Q: What chemical problem does this site pose for a nanobody?

A: The target is a stress-responsive A/B barrel domain from Fusarium. The site runs from a helix through a loop into a strand, mixing proline and leucine with arginine and lysine. A binder has to cover nonpolar patches while accommodating flexible, positively charged side chains. Every structure and outcome here is computed, not measured.

Q: These are the sequences, numbered sequentially rather than by an antibody scheme.

Target: MSQPIYRVTLFKIPREEDQQKVLDIYNSMPPRVLKGRRPYVRLVTVGKPKPDQRAQGFTVAAVSRFDTPDDMAFYDNECPCHAELKTFAKSVHEGMVMVYFDNELLSI

Starting nanobody: QVQLQESGGGLVQAGGSLRLSCAASGNISNIYVMGWYRQAPGKEREFVAGIHRKYTGYADSVKGRFTISRDNAKNTVYLQMNSLKPEDTAVYYCAALDLITPLDYWGQGTQVTVSS

The two are predicted to dock like this:
């Protein structure tokens, strides 16, 4: 019985063109992260936070899921798609938050 | 349940072409990525191509020679394989990823043999 890891990543990216570029990189990942025997990451969703003062200035949000800690380590350390994202995001963001967690919502 | 059925494999001379098809049926509403993997004798299964909406991805070894496409009306994904080489010889598997659950689905495989 595996325990998937959920991950939320938020960026403060000021320019709308750069926000869209990050979204495009994320959207390009699903068909590219199938390398190897099985997928190591699933992109649950990605988007631009709606206007709201509680958004604290974050302008891009991504939710991803990993089947195992080893898959997340591969995404962080070995994935060319993620390296591409990190390089671009680092050049344009003014802050980021990343948290990851086990799903604790109880099933029926 | 999701069922994947591959077709189109066979024997072809080097430099030739084949087109693989993968028809998806069953409860497919949550399938968001489909793609192709291949496994040569004595080797691990490797990624070939994937498709999500308008976005595609390819293994470096097949870029420029293989094209993945999708017919949403038929729930079918195609792999057009051109300029085939002996090293493309493998069993080709269709795969589909569920958006919500960690389930993935595989077809039974179709043999592609490229003779020199």
């Amino acid at each position: 019985m595996s325990q998937p890891i959920y991950r939320v990543t938020l960026f403060k990216i000021p320019r709308e063109e750069d926000q869209q570029k990050v979204l495009d990189i994320y959207n390009s990942m699903p068909p590219r992260v199938l390398k190897g025997r099985r997928p190591y990451v699933r992109l649950v969703t990605v988007g631009k936070p709606k206007p709201d003062q509680r958004a604290q200035g974050f302008t891009v949000a991504a939710v991803s899921r990993f089947d195992t800690p080893d898959d997340m380590a591969f995404y962080d350390n070995e994935c060319p798609c993620h390296a591409e994202l990190k390089t671009f995001a680092k050049s344009v963001h003014e802050g980021m938050v990343m948290v990851y967690f086990d799903n604790e919502l109880l099933s029926i | 349940q999701v069922q994947l059925q591959e077709s189109g494999g066979g024997l072809v001379q080097a430099g030739g072409s084949l087109r693989l098809s993968c028809a998806a049926s069953g409860n497919i509403s949550n399938i968001y990525v489909m793609g192709w993997y291949r496994q040569a004798p004595g080797k691990e299964r490797e990624f070939v191509a994937g498709i999500h909406r308008k976005y595609t991805g390819y293994a470096d070894s097949v870029k420029g020679r293989f094209t993945i496409s999708r017919d949403n009306a038929k729930n079918t994904v195609y792999l057009q394989m051109n300029s085939l080489k002996p090293e493309d010889t493998a069993v080709y598997y269709c795969a589909a990823l569920d958006l919500i659950t960690p389930l993935d689905y595989w077809g039974q495989g179709t043999q592609v043999t490229v003779s020199s």

How are substitutions judged?

A: Each mutant is compared with the template, the best design so far. The first template is the starting nanobody, which has no reliably predicted binding position.

Q: Is p.Gly50Tyr + p.His52Phe bad news for binding?

A: Yes, predicted binding suffers. Both put aromatic bulk into the binder's CDR2 loop, but neither design docks convincingly, so contacts cannot explain the loss.

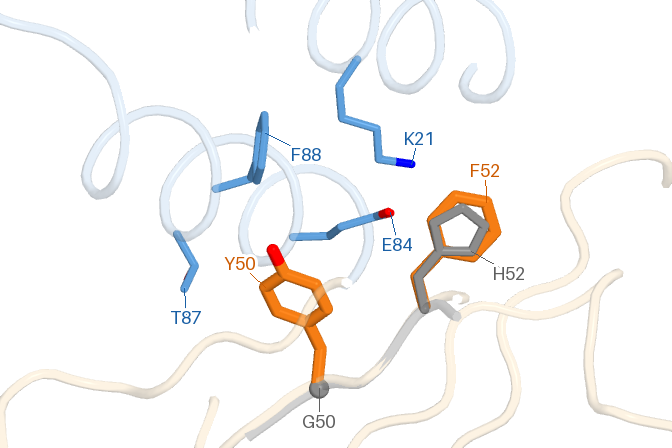
Template overlaid on p.Gly50Tyr + p.His52Phe near target Lys21, Glu84, Thr87 and Phe88, with old side chains gray, new ones orange and target residues blue. In every panel, a dashed line is a polar contact in that particular model; the discussion ignores those that don't recur across predictions.

Q: Is binding better after p.Val33Pro + p.Thr101Val, or not?

A: It is predicted to be worse. Proline constrains CDR1 and valine removes a CDR3 hydroxyl, but the placement stays too uncertain to blame either.

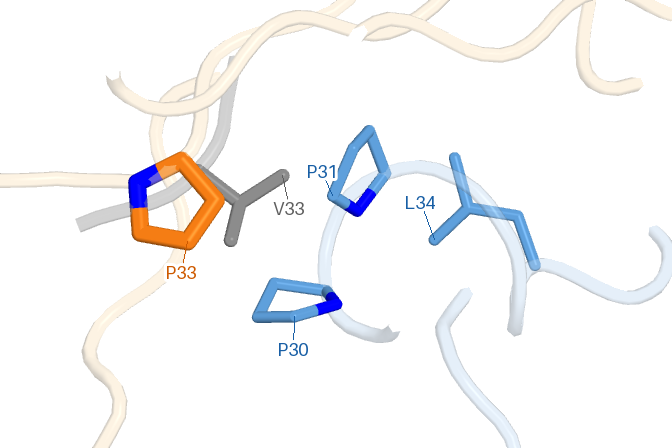
p.Val33Pro near target Pro30, Pro31 and Leu34.

Q: Judge p.Gly50Phe + p.Pro102Trp: does binding drop?

A: Yes, the predicted binding drops. Large rings in CDR2 and CDR3 offer more nonpolar surface, yet no dependable interface emerges.

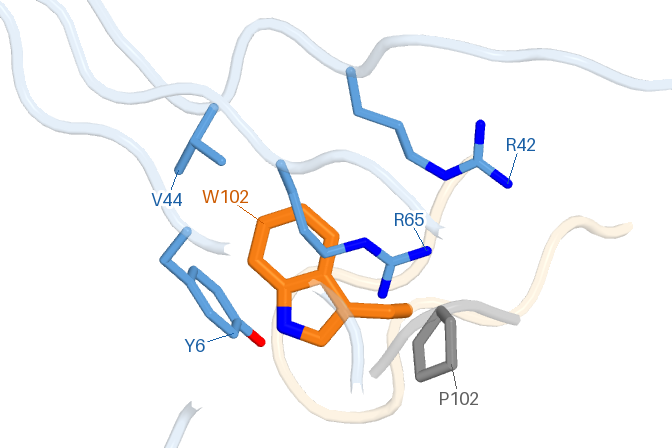
p.Pro102Trp, with the template overlaid, near target Tyr6, Arg42, Val44 and Arg65.

Q: Does p.Ile51Gly + p.Asp104Ile tend to improve or spoil binding?

A: It tends to spoil it, by prediction. CDR2 loses a hydrophobic side chain and CDR3 a negative charge. With the docking unresolved, the cause is unclear.

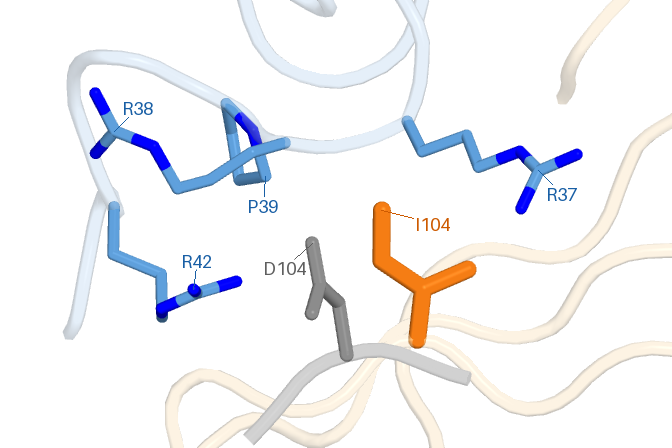
p.Asp104Ile near target Arg37, Arg38, Pro39 and Arg42.

Q: Briefly: p.Gly57Asp + p.Leu103Met and binding?

A: Little predicted effect, although contacts now emerge. In CDR2, Asp57 lies against target Pro31 and Arg32 and forms a salt bridge with target Lys35. In CDR3, Met103 grazes target Arg42. Despite the matched charges, the starting nanobody remains the template.

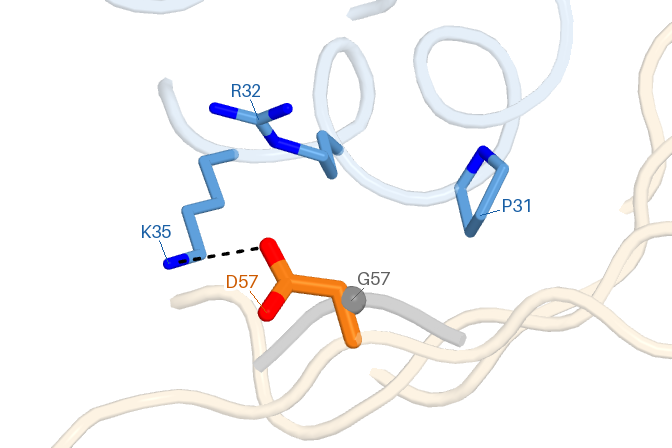
p.Gly57Asp beside target Pro31, Arg32 and Lys35.

Q: Assume p.Gly57Pro + p.Pro102Tyr is introduced. Is binding predicted to drop?

A: No, it is predicted to rise sharply, and this becomes the template. Where nothing was settled, binder Pro57 now rests on the target helix at Ser28, Pro31 and Arg32. Binder Tyr102 meets target Pro39 and Arg42 and hydrogen-bonds to the backbone of target Leu43. The rings plausibly anchor separate parts of the site, though this mutant cannot apportion the credit.

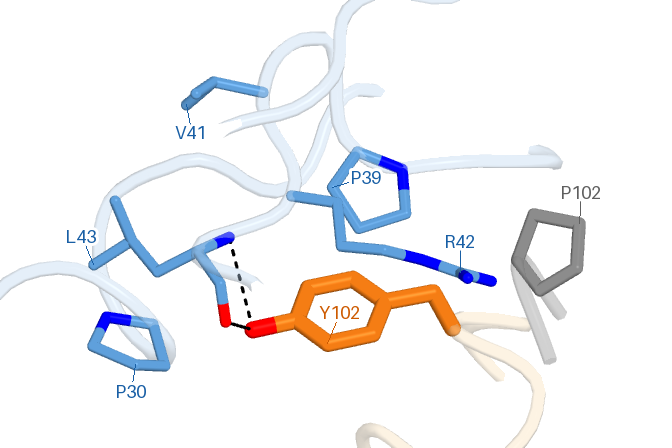
p.Pro102Tyr, with the template overlaid, near target Pro39, Arg42 and Leu43.

Q: Is p.Leu103Thr bad news for binding?

A: Yes, predicted binding suffers badly. Binder Leu103 lies against target Arg38, and with threonine the whole arrangement becomes uncertain. A smaller, polar side chain may support CDR3 less well.

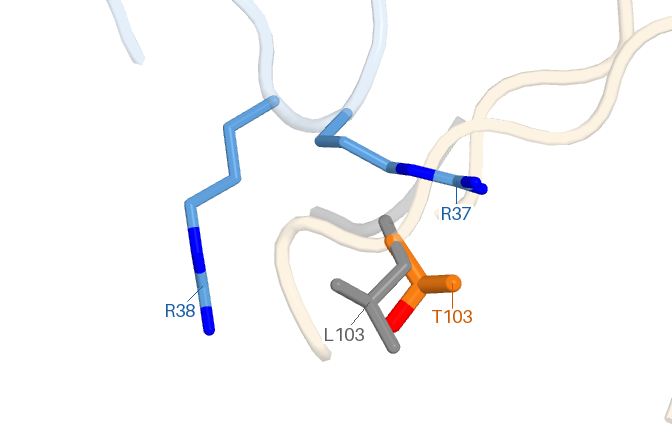
p.Leu103Thr laid onto the template's pose, near target Arg37 and Arg38.

Q: Is binding better after p.Leu103Ile, or not?

A: Better, the prediction says, so Ile103 enters the template. The contacts do not explain it: isoleucine gives up leucine's steady contact with target Arg38, and binder Arg53 loses its hydrogen bond to target Asn27. Since threonine is also beta-branched, branching alone seems insufficient; nonpolar bulk may matter too.

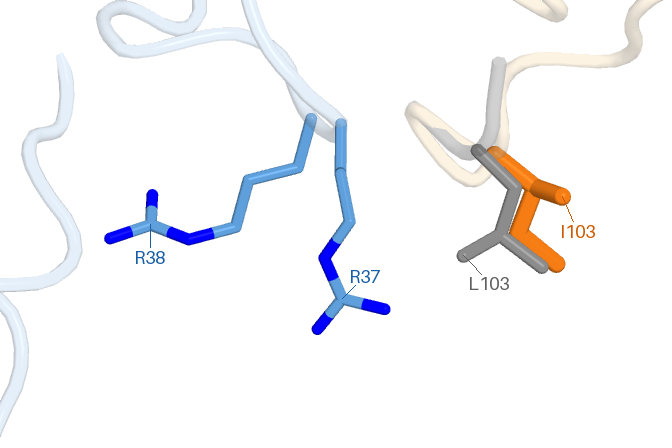
p.Leu103Ile near target Arg37 and Arg38.

Q: Judge p.Lys54Val + p.Thr101Gly: does binding drop?

A: Yes, steeply in the prediction. Binder position 54 has no lasting target contact either way, while Gly101 loses threonine's light touch on target Arg42. The binder's framework Tyr37 also loses its hydrogen bond to the backbone of target Leu34. Glycine might loosen CDR3, but valine could share the blame.

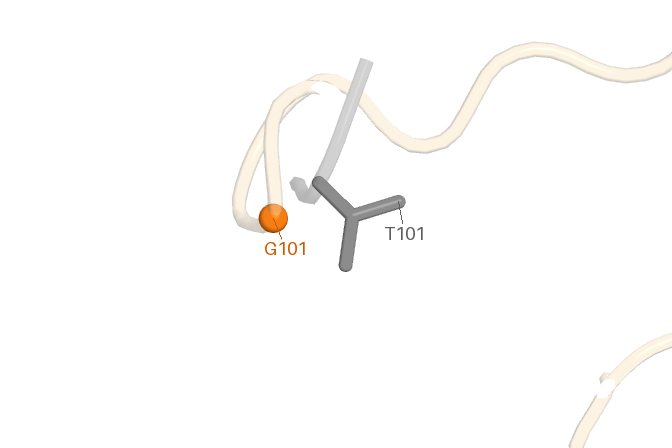
p.Thr101Gly, with no target residue close enough to draw.

Q: Does p.Gly50Tyr + p.Tyr102Arg improve or spoil binding?

A: It is predicted to spoil it severely, leaving no trustworthy placement. Binder Gly50 just brushes target Pro31, so tyrosine may crowd that spot. Arg102 replaces the ring beside target Pro39 and Arg42 with a positive charge that the latter could repel. Either might be responsible.

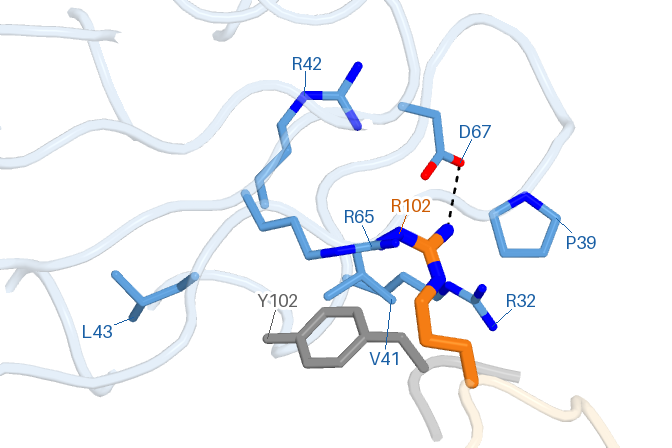
p.Tyr102Arg near target Pro39, Arg42, Leu43 and Arg65.

Q: Briefly: p.Val33Arg + p.Tyr102His and binding?

A: Greatly impaired, by prediction, and the docking becomes doubtful. Binder Val33 covers target Pro30 and Pro31, a nonpolar patch ill suited to arginine. Histidine is shorter than tyrosine and may not reach the backbone of target Leu43. Their effects cannot be separated.

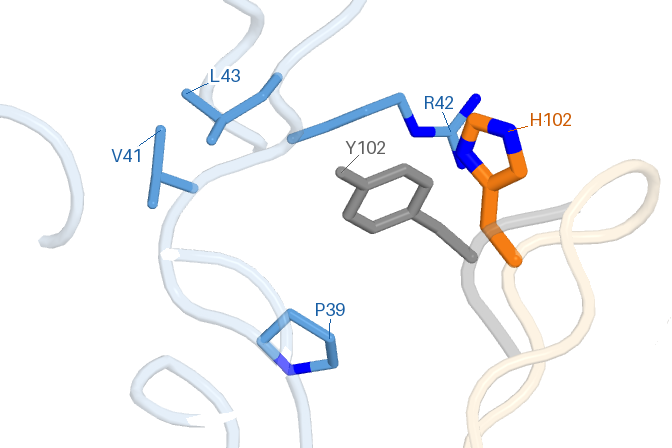
p.Tyr102His laid onto the template's pose, near target Pro39, Arg42 and Leu43.

Q: Assume p.Thr101Glu + p.Tyr102Ile is introduced. Is binding predicted to drop?

A: Yes, it is predicted to drop. Binder Glu101 loses threonine's slight contact with target Arg42. Binder Ile102 meets target Arg42 and Arg65, but leaves target Pro39 and has no hydroxyl for target Leu43. Binder Tyr37 loses hydrogen bonds to the backbone of target Arg32 and Leu34, while binder Arg45 and Trp106 meet target Arg37, bringing like charges together. The interface appears to shift unfavorably.

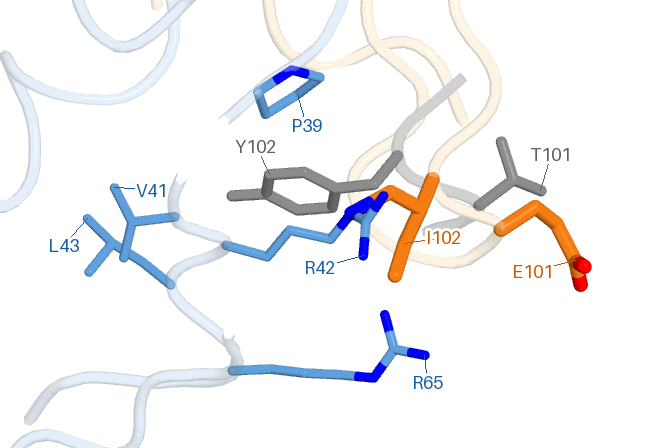
p.Thr101Glu + p.Tyr102Ile near target Pro39, Arg42, Leu43 and Arg65.

Q: Is p.Asn30Ser + p.Asp104Glu bad news for binding?

A: No, good news: predicted binding rises, and both join the template. Position 30, in CDR1, has no steady target contact before or after. Binder Asp104 lies against target Leu34, Arg37 and Arg38; the longer Glu104 also reaches target Gly36 and Pro39 and hydrogen-bonds to the backbone of target Lys35, Gly36 and Arg37. Its own backbone bonds to that of target Arg37, and binder Arg53 regains target Asn27. The contacts suggest glutamate contributes most.

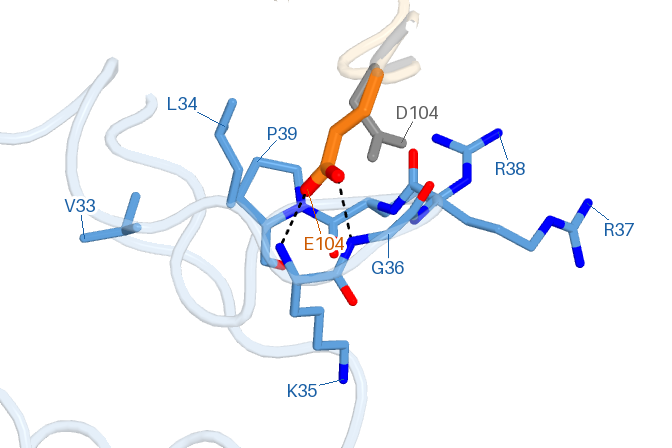
p.Asp104Glu against the target loop from Val33 to Pro39.

Q: Is binding better after p.Glu104Asp, or not?

A: It is predicted to be much worse. Aspartate loses those hydrogen bonds and only skims target Leu34, Arg37 and Arg38. Binder Leu97 leaves target Pro39, and binder Thr101 and Trp106 lose hydrogen bonds to target Arg38 and Gly36, respectively. This reversal isolates position 104: the charge is unchanged, so reach probably matters.

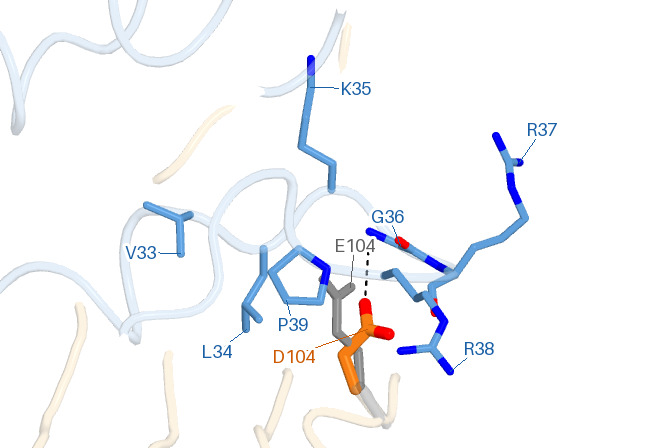
p.Glu104Asp against the target loop from Val33 to Pro39.

Q: Judge p.Pro57Gly: does binding drop?

A: Yes, the predicted drop is large, with no secure docking left. Glycine removes the ring lying against target Ser28, Pro31 and Arg32 and frees the CDR2 backbone. Binder Pro57 thus matters in its own right, perhaps for both fit and rigidity.

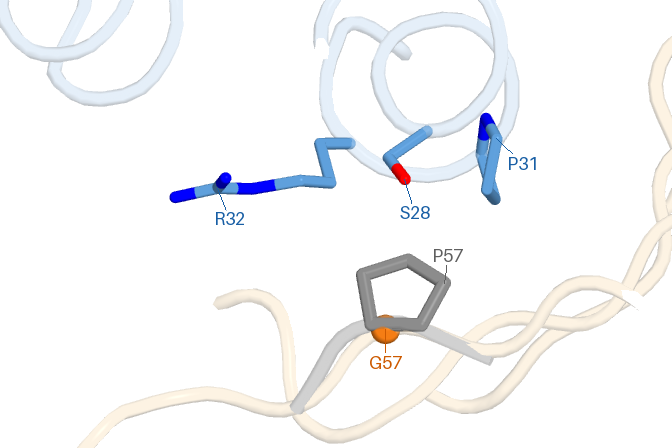
p.Pro57Gly laid onto the template's pose, near target Ser28, Pro31 and Arg32.

Q: Does p.Pro57Gln improve or spoil binding?

A: It is expected to spoil it badly, again leaving the placement uncertain. Glutamine is flexible and polar, and apparently cannot replace proline's compact ring against the target helix.

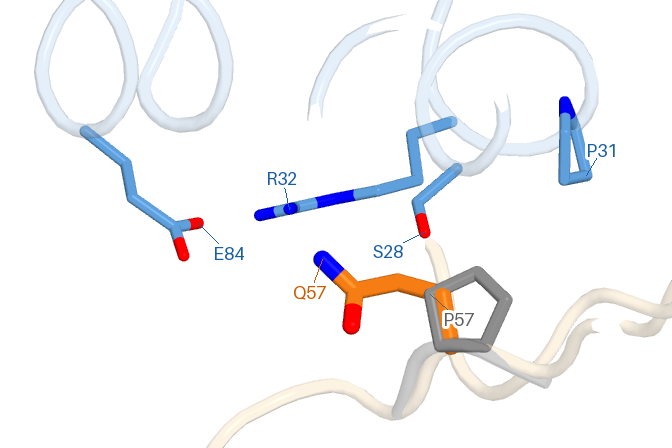
p.Pro57Gln laid onto the template's pose, near target Ser28, Pro31, Arg32 and Glu84.

Q: Briefly: p.Tyr55Asn + p.Ile103Leu and binding?

A: Heavily impaired in the prediction, with no dependable docking. Binder Tyr55, in CDR2, rests against target Asp24 and Asn27 and hydrogen-bonds to that aspartate, which the shorter asparagine may not reach. Binder Ile103 only brushes target Arg37 and Arg38, but leucine fared worse there earlier, so both substitutions may contribute.

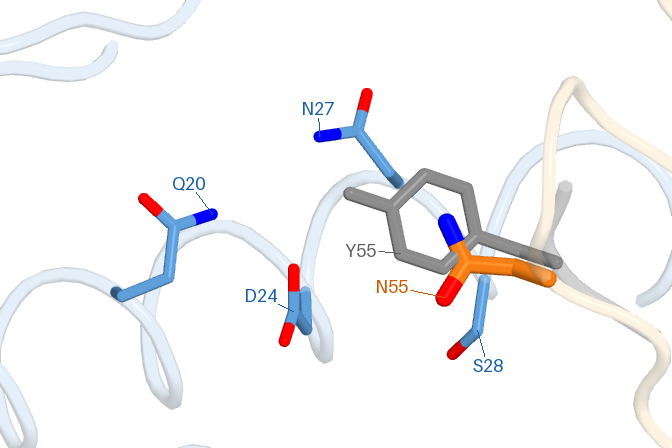
p.Tyr55Asn near target Gln20, Asp24, Asn27 and Ser28.

Q: Assume p.Glu104His is introduced. Is binding predicted to drop?

A: Yes, it is predicted to drop. Histidine still touches target Leu34 and Pro39 but loses glutamate's hydrogen bonds to the loop. Binder Tyr37 loses bonds to target Arg32 and Leu34, binder Pro57 leaves target Pro31, and binder Arg45 and Trp106 meet target Arg37, setting arginine against arginine. The ring seems a poor substitute for a long carboxylate side chain.

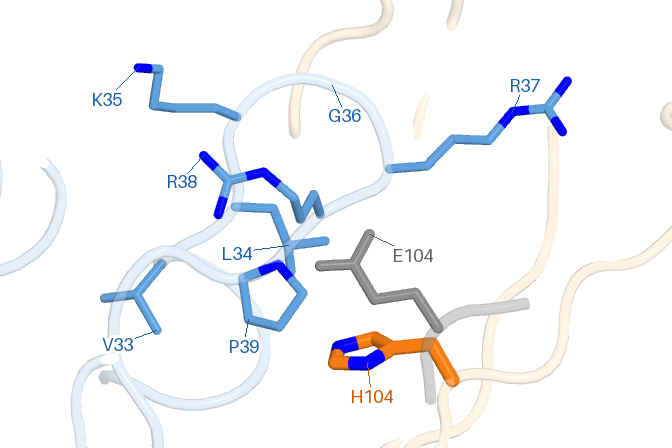
p.Glu104His against the target loop from Val33 to Pro39.

Q: Which design is best overall?

A: The one carrying p.Asn30Ser + p.Gly57Pro + p.Pro102Tyr + p.Leu103Ile + p.Asp104Glu. Its interface is confidently modelled, and its predicted binding far exceeds the starting nanobody's.

Final sequence: QVQLQESGGGLVQAGGSLRLSCAASGNISSIYVMGWYRQAPGKEREFVAGIHRKYTPYADSVKGRFTISRDNAKNTVYLQMNSLKPEDTAVYYCAALDLITYIEYWGQGTQVTVSS

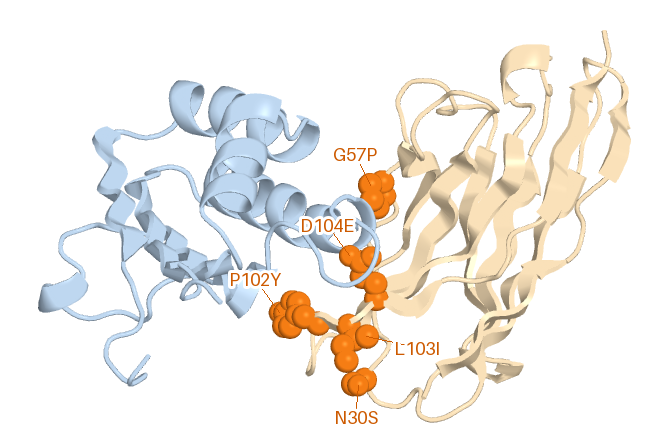
The final complex, with the target pale blue, the binder pale orange and side chains that differ from the start as orange spheres.

Q: What does this target want from a binder?

A: The predictions most clearly favor a rigid proline at binder position 57, against the target helix, and a glutamate at 104, long enough to hydrogen-bond to the target loop's backbone. They prefer nonpolar isoleucine at 103, for reasons the contacts leave open. Binder Tyr102 also looks valuable, offering a ring to target Arg42 and a hydrogen bond to the backbone of target Leu43, though it is never changed alone.

Supporting contacts come from binder Val33 and Phe47 around target Pro31; His52, Arg53 and Tyr55 along the helix; and Tyr37, Leu97, Thr101 and Trp106 around the loop.

In the binder, the predictions disfavor glycine or glutamine at 57, threonine at 103, and aspartate or histidine at 104. Less certainly, they argue against large rings at 50 and added arginine at 33 or 102. Despite the site's positive charge, they appear to reward close fit and backbone hydrogen bonds more than opposite charge alone.